Biochemist: A tryptophan sits in a strand of the target, right beside a proline, with helices and loops around it. The target is a bacterial cupin domain-containing protein, and the design set against it is an 81-residue minibinder.

The target sequence is: MGVAYAWIVRGSFTPGVSSVEYTRFKPTESDMKLTVDKGFFQTKEDVLDDIRASGFWPTTYISDTSPELPLHWHDGDIIGYVMEGETYLLDENSERIPLEAGDRLNIPAGAVHAEGEVTDKVVYIVTMRKCIPMMEGLMMLDPAAYPDPTHLQLDPALLAQLMPSSS

The starting binder is: MLSEEEKKELIKEVDEKNIEQAIESIEIFKEGGKKISDKEQYKKLRKKIAEKVKKGELKNFSELIDEAIELGILSPEEVSQ

A model of the two together, with the target as the first chain:
Amino acid sequence: MGVAYAWIVRGSFTPGVSSVEYTRFKPTESDMKLTVDKGFFQTKEDVLDDIRASGFWPTTYISDTSPELPLHWHDGDIIGYVMEGETYLLDENSERIPLEAGDRLNIPAGAVHAEGEVTDKVVYIVTMRKCIPMMEGLMMLDPAAYPDPTHLQLDPALLAQLMPSSS
Amino acid sequence: MLSEEEKKELIKEVDEKNIEQAIESIEIFKEGGKKISDKEQYKKLRKKIAEKVKKGELKNFSELIDEAIELGILSPEEVSQ
Repeated sequence: MGVAYAWIVRGSFTPGVSSVEYTRFKPTESDMKLTVDKGFFQTKEDVLDDIRASGFWPTTYISDTSPELPLHWHDGDIIGYVMEGETYLLDENSERIPLEAGDRLNIPAGAVHAEGEVTDKVVYIVTMRKCIPMMEGLMMLDPAAYPDPTHLQLDPALLAQLMPSSS
Repeated sequence: MLSEEEKKELIKEVDEKNIEQAIESIEIFKEGGKKISDKEQYKKLRKKIAEKVKKGELKNFSELIDEAIELGILSPEEVSQ
């Protein structure tokens, strides 16, 4: 539902649509925008405490020398923790948000963003709602693509094979 | 379309990936970021995870943290501040 919610908010509105229909699908700005909590934690134990509260599943993400990435989104909620290094994120307007060790990232499903240039190493703990491999949970989705949450969250070939009636 | 045997193999592969991811999630918080080297601890943890994965019950990382502490894989200090 978060992906469909995101597309409705981002300007699926047409001029002349009644305010009732418009407000029915108007989430708050925070529902679809990344946020950064500066200096959120000091130790790895602080991070584990936060993860225990959310119940999200952690994985390590290491970014070595990398150019700034293109704007993209993910089909699931992501909470990240900058464990080492510094960089920046771009928000949906390509405005830079500084990141450094101790910061927590909150990237809701559908939130358009990009990782900034890395000239050294940045180490994150990245958490997701499902216990799945990072490559599956962090698939970069093109902002111009039409989202389909069932298609974007799982390997389509595996989904089709696990649901016998889908063929 | 895949045969029934091919479907069983793919489900097994997905289950194994999820089990491995859950173990890696625990290992992030081991002292020094080390892998689980105690074979008995590893077997016990893996068995508990595998049972949950097969039943579709692997929902919340915090439950697995408690199991890892009981098995001696994580220390109480790593969990409490």

How should I read what happens when we mutate the binder?

Structural biologist: Every structure and every effect on binding here is computed, not measured, and may be mistaken. Each step mutates the best design so far, which we call the reference, and is compared with it. Initially, the binder's helices 1 and 3 meet the target around its Trp57 and Pro58, with binder loops contributing at the edges.

Biochemist: Start with Leu64 to Lys, in helix 3.

Structural biologist: That gives a far poorer predicted binder. Leucine packs against the target's Trp57, whereas the lysine variant has no reliable bound pose. Putting a charge where a hydrophobic side chain covers the indole ring is probably costly. Leu64 stays.

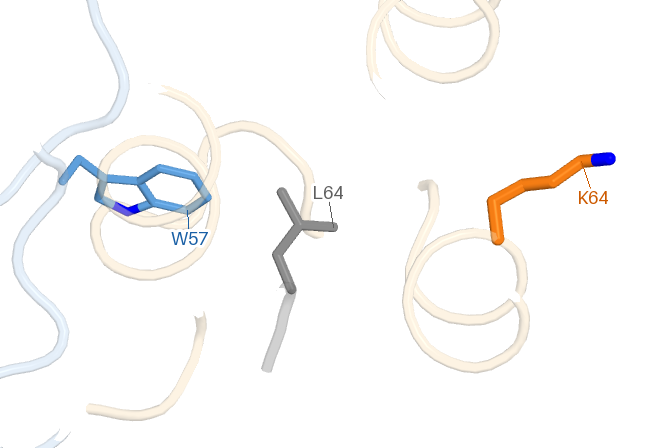
Leu64 to Lys by the target's Trp57, overlaid on the earlier pose, with the old side chain gray, the new one orange and target residues blue. Here and below, any dashes link polar atoms that lie close in one sampled model; some don't hold up in repeat predictions, and the text doesn't count them.

Biochemist: What about Ser25 to Lys and Phe29 to His in helix 1, together with Glu78 to Leu in the tail?

Structural biologist: Predicted binding is sharply reduced. In the reference, Ser25 hydrogen-bonds to the backbone of the target's Pro58, Phe29 lies against the target's Lys44, Leu48 and Pro58, and Glu78 has no lasting contact. The variant finds no convincing placement. Lysine may be too long for the serine's space and histidine too polar for the phenylalanine's, but the effects can't be separated. None is kept.

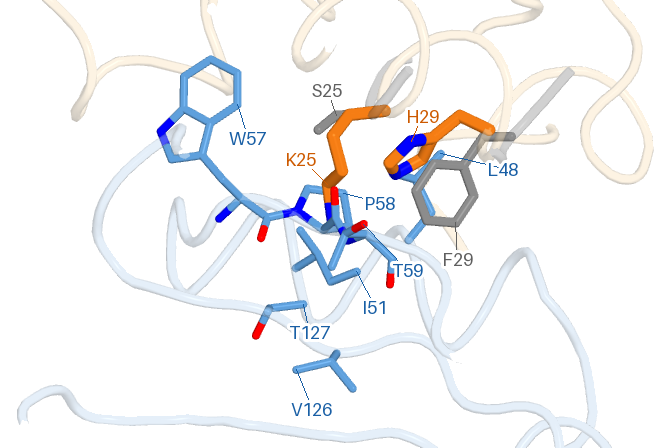
Ser25 to Lys and Phe29 to His, overlaid on the earlier pose near the target's Leu48, Ile51, Trp57 and Pro58.

Biochemist: Next come Lys7 to Ile, Ile28 to Thr and Lys59 to Ile.

Structural biologist: The combination is predicted to be highly damaging, and we drop it. The binder's Ile28 normally rests on the target's Pro58 and Thr59, and its backbone bonds to the target's Lys44. Lys59, in a binder loop, makes a backbone hydrogen bond to Trp57, while Lys7 has no regular partner. Afterwards, the pose is uncertain. Threonine could weaken the packing, or a branched isoleucine could strain the loop; no single mutation can be blamed.

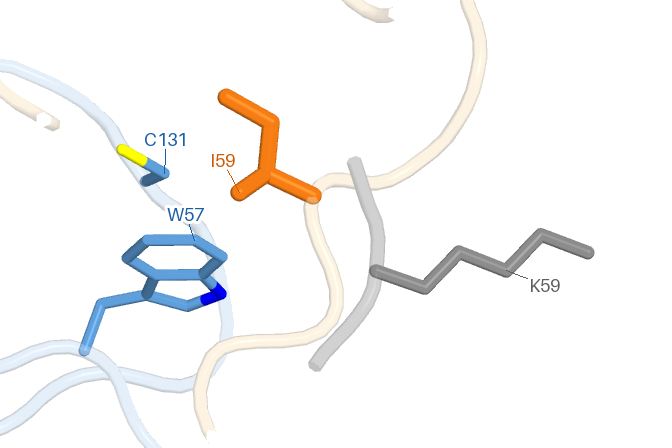
Lys59 to Ile, overlaid on the earlier pose beside the target's Trp57 and Cys131.

Biochemist: And Gln81 to Leu, at the binder's C-terminus?

Structural biologist: Predicted binding is essentially unchanged. Glutamine touches the target's Glu45 and hydrogen-bonds to its Asp46 and Asp49; leucine holds no contact with that acidic patch. Exposed bonds at a chain end may be worth little, since water can replace them. The reference stands.

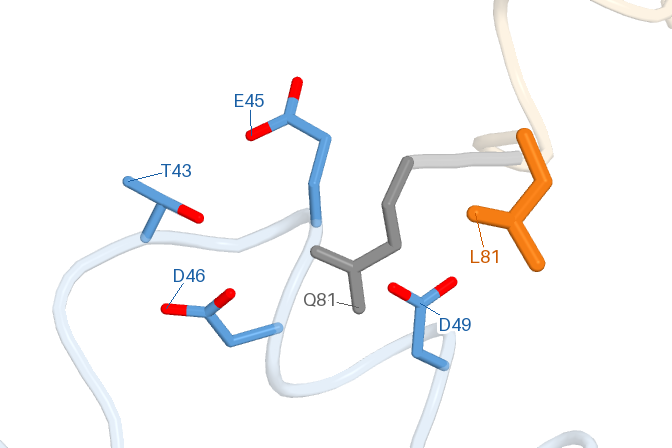
Gln81 to Leu near the target's Glu45, Asp46 and Asp49.

Biochemist: What does Ser62 to Asn do in helix 3?

Structural biologist: It makes a better predicted binder and becomes the reference. Serine only rests against the target's Arg52, while asparagine also hydrogen-bonds to that residue's backbone, plausibly because its amide reaches farther. The surroundings adjust too. The binder's Phe29 leaves the target's Lys44 and Pro58 for Arg52, its Val79 gains a backbone bond to Arg52, and its Phe61 packs against the target's Gly55. Together these seem to outweigh a lost salt bridge between the binder's Asp66 and Arg52.

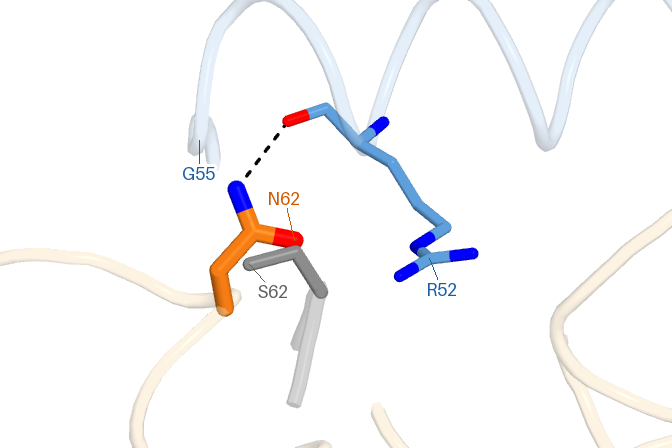
Ser62 to Asn beside the target's Arg52 and Gly55.

Biochemist: Suppose we then take Asn62 to His.

Structural biologist: We expect a much weaker binder. Histidine keeps both the packing and the backbone bond to the target's Arg52, so its own contacts don't explain the drop. Elsewhere, the binder's Phe29 returns to its former partners, Val79 loses its bond to Arg52, and Phe61 loses its packing on the target's Gly55. The ring may disturb the arrangement that asparagine supports. We keep Asn62.

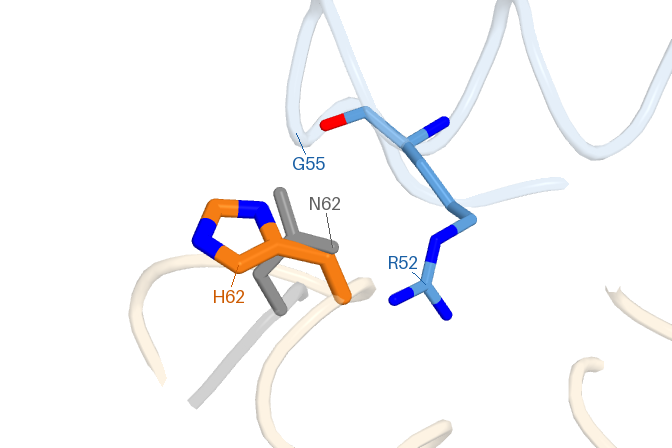
Asn62 to His beside the target's Arg52 and Gly55.

Biochemist: Over in helix 1, how does Asn18 to Thr fare?

Structural biologist: Predicted binding is improved, so Thr18 joins the reference. Asparagine touches the target's Ile132, and threonine sits against the neighboring Cys131 instead. A compact side chain with a methyl group may suit this fairly nonpolar loop better than an amide does.

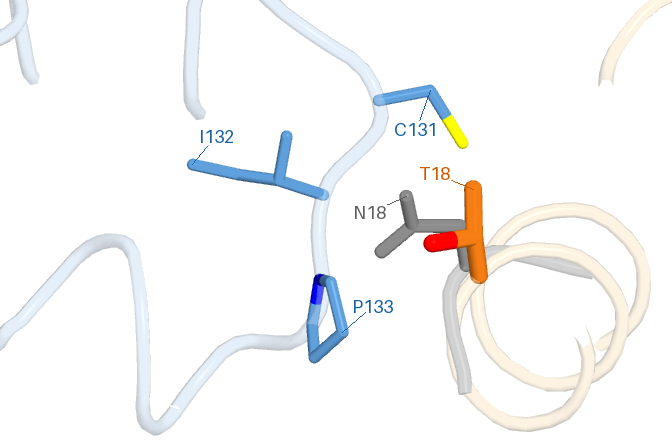
Asn18 to Thr by the target's Cys131, Ile132 and Pro133, with the old binder overlaid on the new pose.

Biochemist: Lys17 to Glu reverses the charge next door. What follows?

Structural biologist: The reversal is predicted to be tolerated, with no real gain. Both side chains lie against the target's Pro133, which suggests that the contact uses their methylene groups and cares little about the charged tip. This step leaves the reference alone.

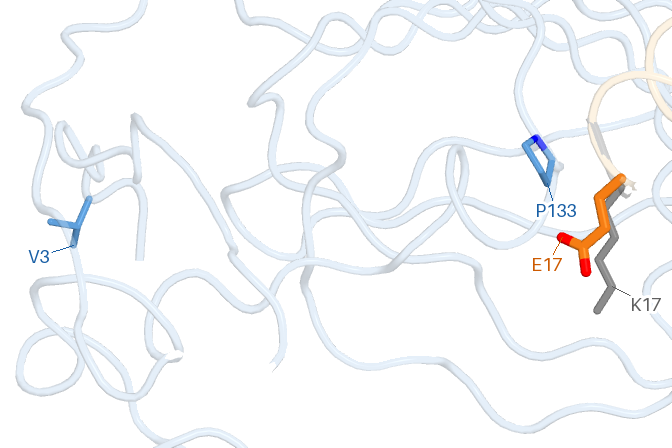
Lys17 to Glu near the target's Val3 and Pro133.

Biochemist: And Gly33 to Ser, in the loop after helix 1?

Structural biologist: Predicted binding stays about level. Glycine only grazes the target's Lys44, and serine forms a hydrogen bond with it. A bond to a flexible lysine may barely repay the water it displaces. The mutation isn't adopted.

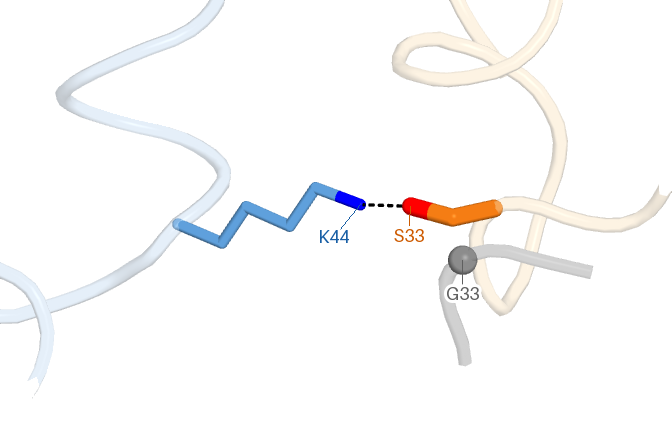
Gly33 to Ser beside the target's Lys44.

Biochemist: Now take Phe61 to Asp, in helix 3.

Structural biologist: This is expected to be a far weaker binder. The phenyl ring nestles among the target's Ile51, Phe56, Trp57 and Pro58, and with aspartate no dependable complex emerges. The likely cost is twofold: the ring's packing disappears, and a carboxylate faces hydrophobic neighbors. Phe61 remains.

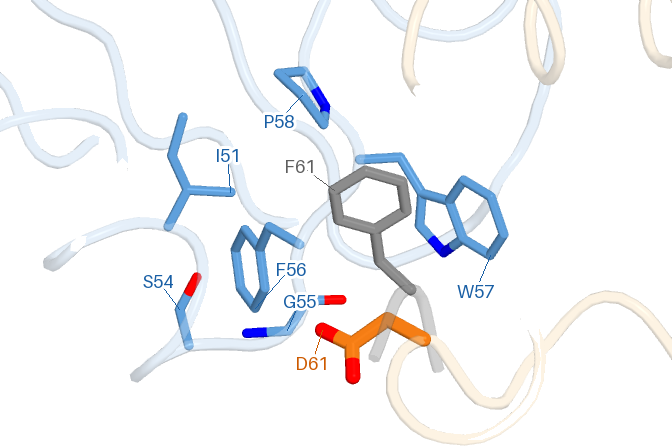
Phe61 to Asp, overlaid on the earlier pose among the target's Ile51, Phe56, Trp57 and Pro58.

Biochemist: What happens with Leu10 to Tyr, early in helix 1?

Structural biologist: It is neither a better nor a poorer predicted binder. Leucine contacts the target's Tyr5; tyrosine gives that up and merely brushes the target's Glu136. The position seems peripheral, and the reference keeps leucine.

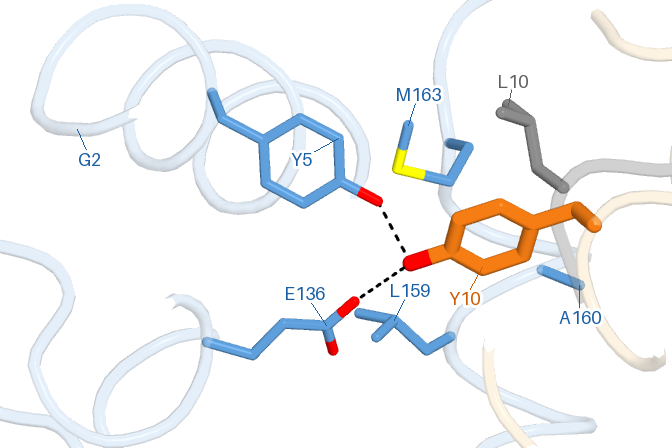
Leu10 to Tyr near the target's Tyr5 and Glu136.

Biochemist: How about Thr18 to Trp?

Structural biologist: Predicted binding is greatly reduced. Where threonine rests on the target's Cys131, tryptophan hydrogen-bonds to that residue's backbone and packs against Ile132, but the binder as a whole shifts. I infer that the indole is too bulky for the previous fit, and its new contacts don't compensate. Thr18 is retained.

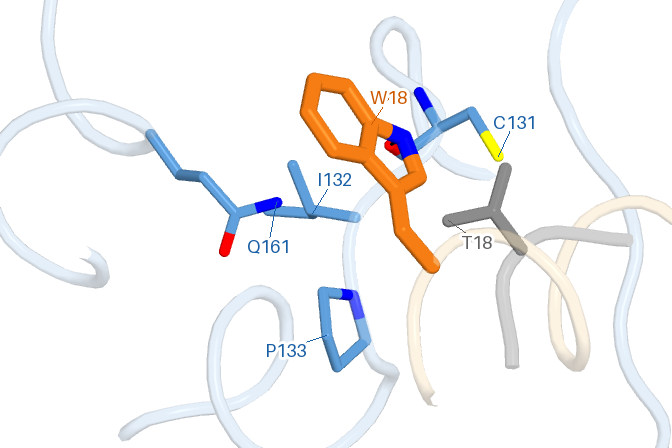
Thr18 to Trp beside the target's Cys131, Ile132 and Pro133.

Biochemist: And the same side chain in helix 3, Asn62 to Trp?

Structural biologist: That is a poorer predicted binder, so asparagine stays. Tryptophan lies against the target's Arg52 without asparagine's hydrogen bonding, and the binder's Phe29 and Ile65 both lose touch with that arginine. Still, the penalty is smaller than for histidine, so neither size nor the backbone bond alone accounts for this position. Asparagine probably combines the bond with a shape its neighbors can accommodate.

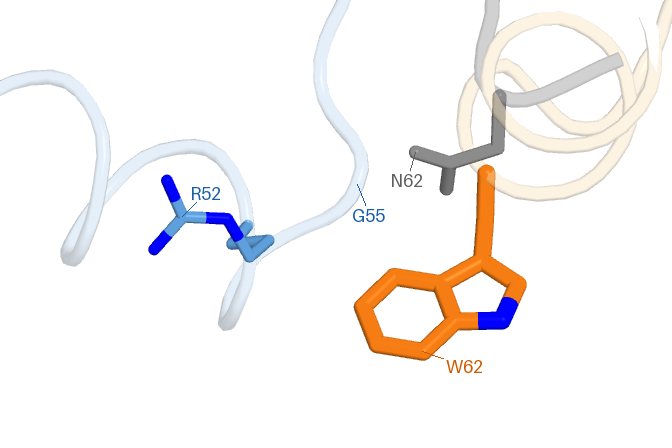
Asn62 to Trp beside the target's Arg52 and Gly55.

Biochemist: In the tail, what comes of Ser80 to Arg?

Structural biologist: Predicted binding hardly moves. Serine skims the target's Asp49 and Arg52, while arginine reaches Glu45 and forms a salt bridge with Asp49. The charges match, but ordering a long side chain on a mobile tail may cancel the benefit. We stay with serine.

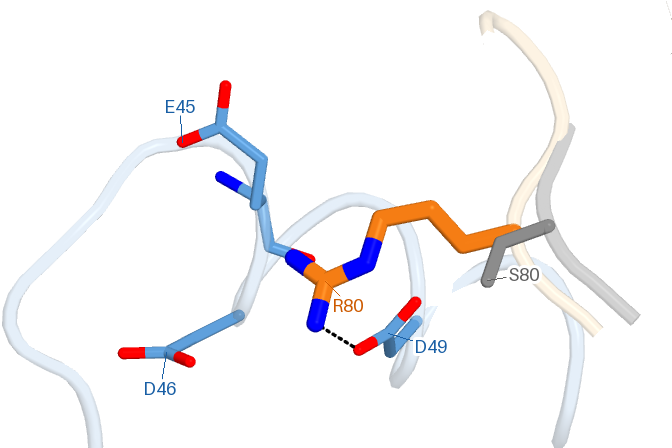
Ser80 to Arg by the target's Glu45, Asp46 and Asp49, with the old binder overlaid on the new pose.

Biochemist: The next step combines Val14 to Arg and Lys17 to Glu in helix 1 with Leu58 to Ala in a binder loop.

Structural biologist: Together they are predicted to be advantageous, and all three enter the reference. Valine touches the target's Ala6, whereas arginine lies on its Pro133 and forms a salt bridge with its Glu136. The binder's Glu17 still meets Pro133, and Ala58 retains leucine's contacts with the target's Trp57 and Cys131. The pose also moves: the binder's Gln21 trades its hydrogen bond to the target's Pro58 backbone for bonds to the backbone of Ile132 and Met134.

Biochemist: Is the salt bridge responsible?

Structural biologist: Possibly, but the smaller alanine might also let the binder settle differently. Lys17 to Glu was neutral alone, and neither of the other mutations is isolated, so the credit belongs to the set.

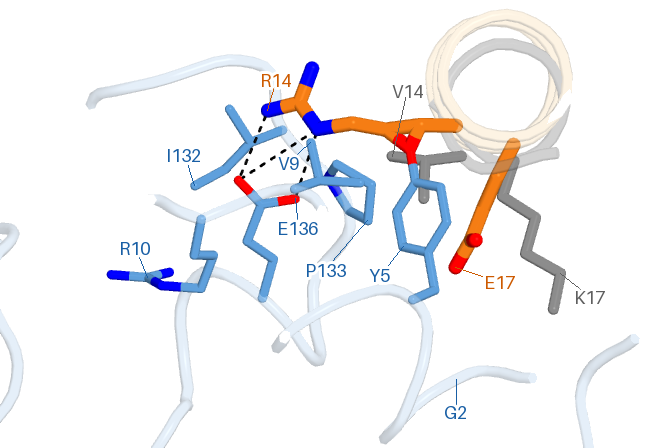
Val14 to Arg and Lys17 to Glu near the target's Ile132, Pro133 and Glu136.

Biochemist: What about Lys7 to Arg?

Structural biologist: Predicted binding is effectively unchanged. Neither residue has a persistent contact with the target, and the charge is conserved, so there is little reason for a difference. Lysine stays.

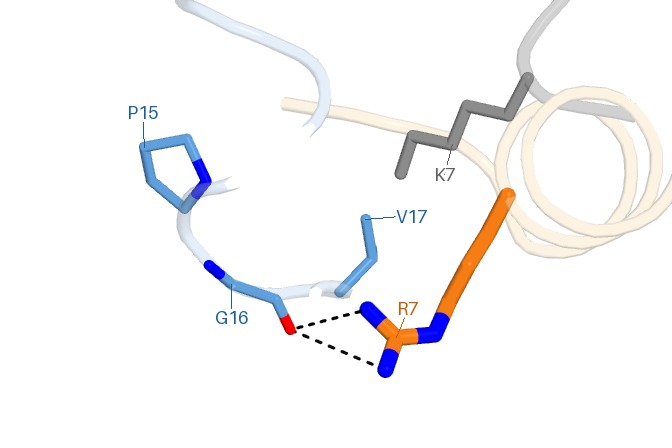
Lys7 to Arg with the target's Pro15, Gly16 and Val17.

Biochemist: Phe61 to Tyr adds a hydroxyl to the ring. How does that go?

Structural biologist: It is predicted to be severely damaging, and we reject it. Tyrosine still touches the target's Ile51, Trp57 and Pro58, but loses the Phe56 contact and the backbone-to-backbone hydrogen bond with Gly55. The binder shifts, its Ser25 and Ile28 losing their respective bond and packing to Pro58, and its Phe29 leaving the target's Arg52. The pocket apparently has no room or partner for a hydroxyl. As with aspartate, polarity seems unwelcome here.

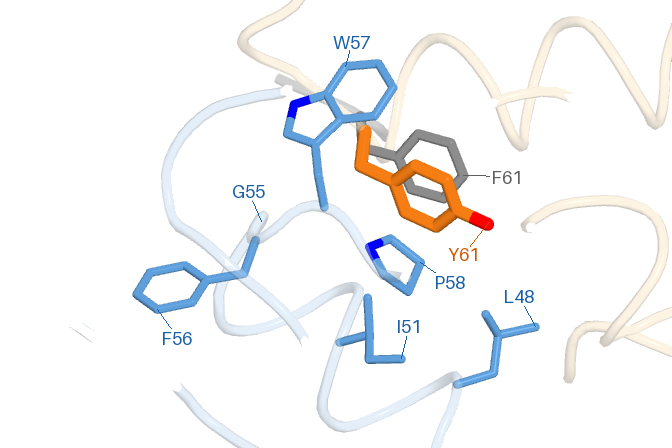
Phe61 to Tyr among the target's Ile51, Gly55, Phe56, Trp57 and Pro58.

Biochemist: And Ser80 to Asn?

Structural biologist: That is predicted to be tolerated, without benefit. Asparagine turns serine's glancing contact with the target's Arg52 into a hydrogen bond, while the binder's Gln81 stops packing against the target's Asp49. Again the tail seems to exchange contacts of little value, and the reference holds.

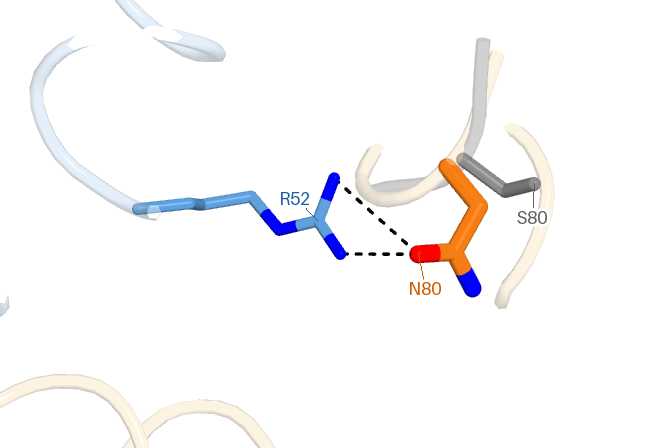
Ser80 to Asn beside the target's Arg52.

Biochemist: Which design comes out best overall?

Structural biologist: The one carrying Val14 to Arg, Lys17 to Glu, Asn18 to Thr, Leu58 to Ala and Ser62 to Asn. It is expected to be a much stronger binder than the starting design, and its interface is modelled with confidence.

Its sequence is: MLSEEEKKELIKERDEETIEQAIESIEIFKEGGKKISDKEQYKKLRKKIAEKVKKGEAKNFNELIDEAIELGILSPEEVSQ

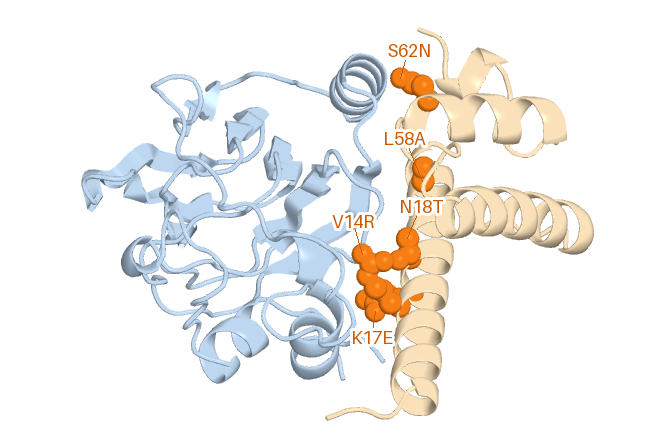
The final complex, with the target pale blue, the binder pale orange and side chains that differ from the start as orange spheres.

Biochemist: So what does this target want from a binder?

Structural biologist: The predictions favor hydrophobic cover for the target's Ile51, Phe56, Trp57 and Pro58, supplied by phenylalanine at binder position 61 and, against Trp57, leucine at 64. The binder's Ser25, Ile28 and Phe29 extend that surface, though their individual worth is unresolved. Beside the core, they favor asparagine at 62, bonding to the target's Arg52 backbone, and a compact threonine at 18 against its Cys131. The binder's Arg14, Glu17 and Ala58 are favored as a group, with Arg14 pairing with the target's Glu136 and Gln21 bonding to the nearby target backbone.

They argue against charge at binder positions 61 and 64, even a hydroxyl on the ring at 61, and bulky rings at 18 or 62. Extra polar contacts from position 33 or the tail bring no predicted gain, so a snug core and well-fitting residues beside it appear to matter most.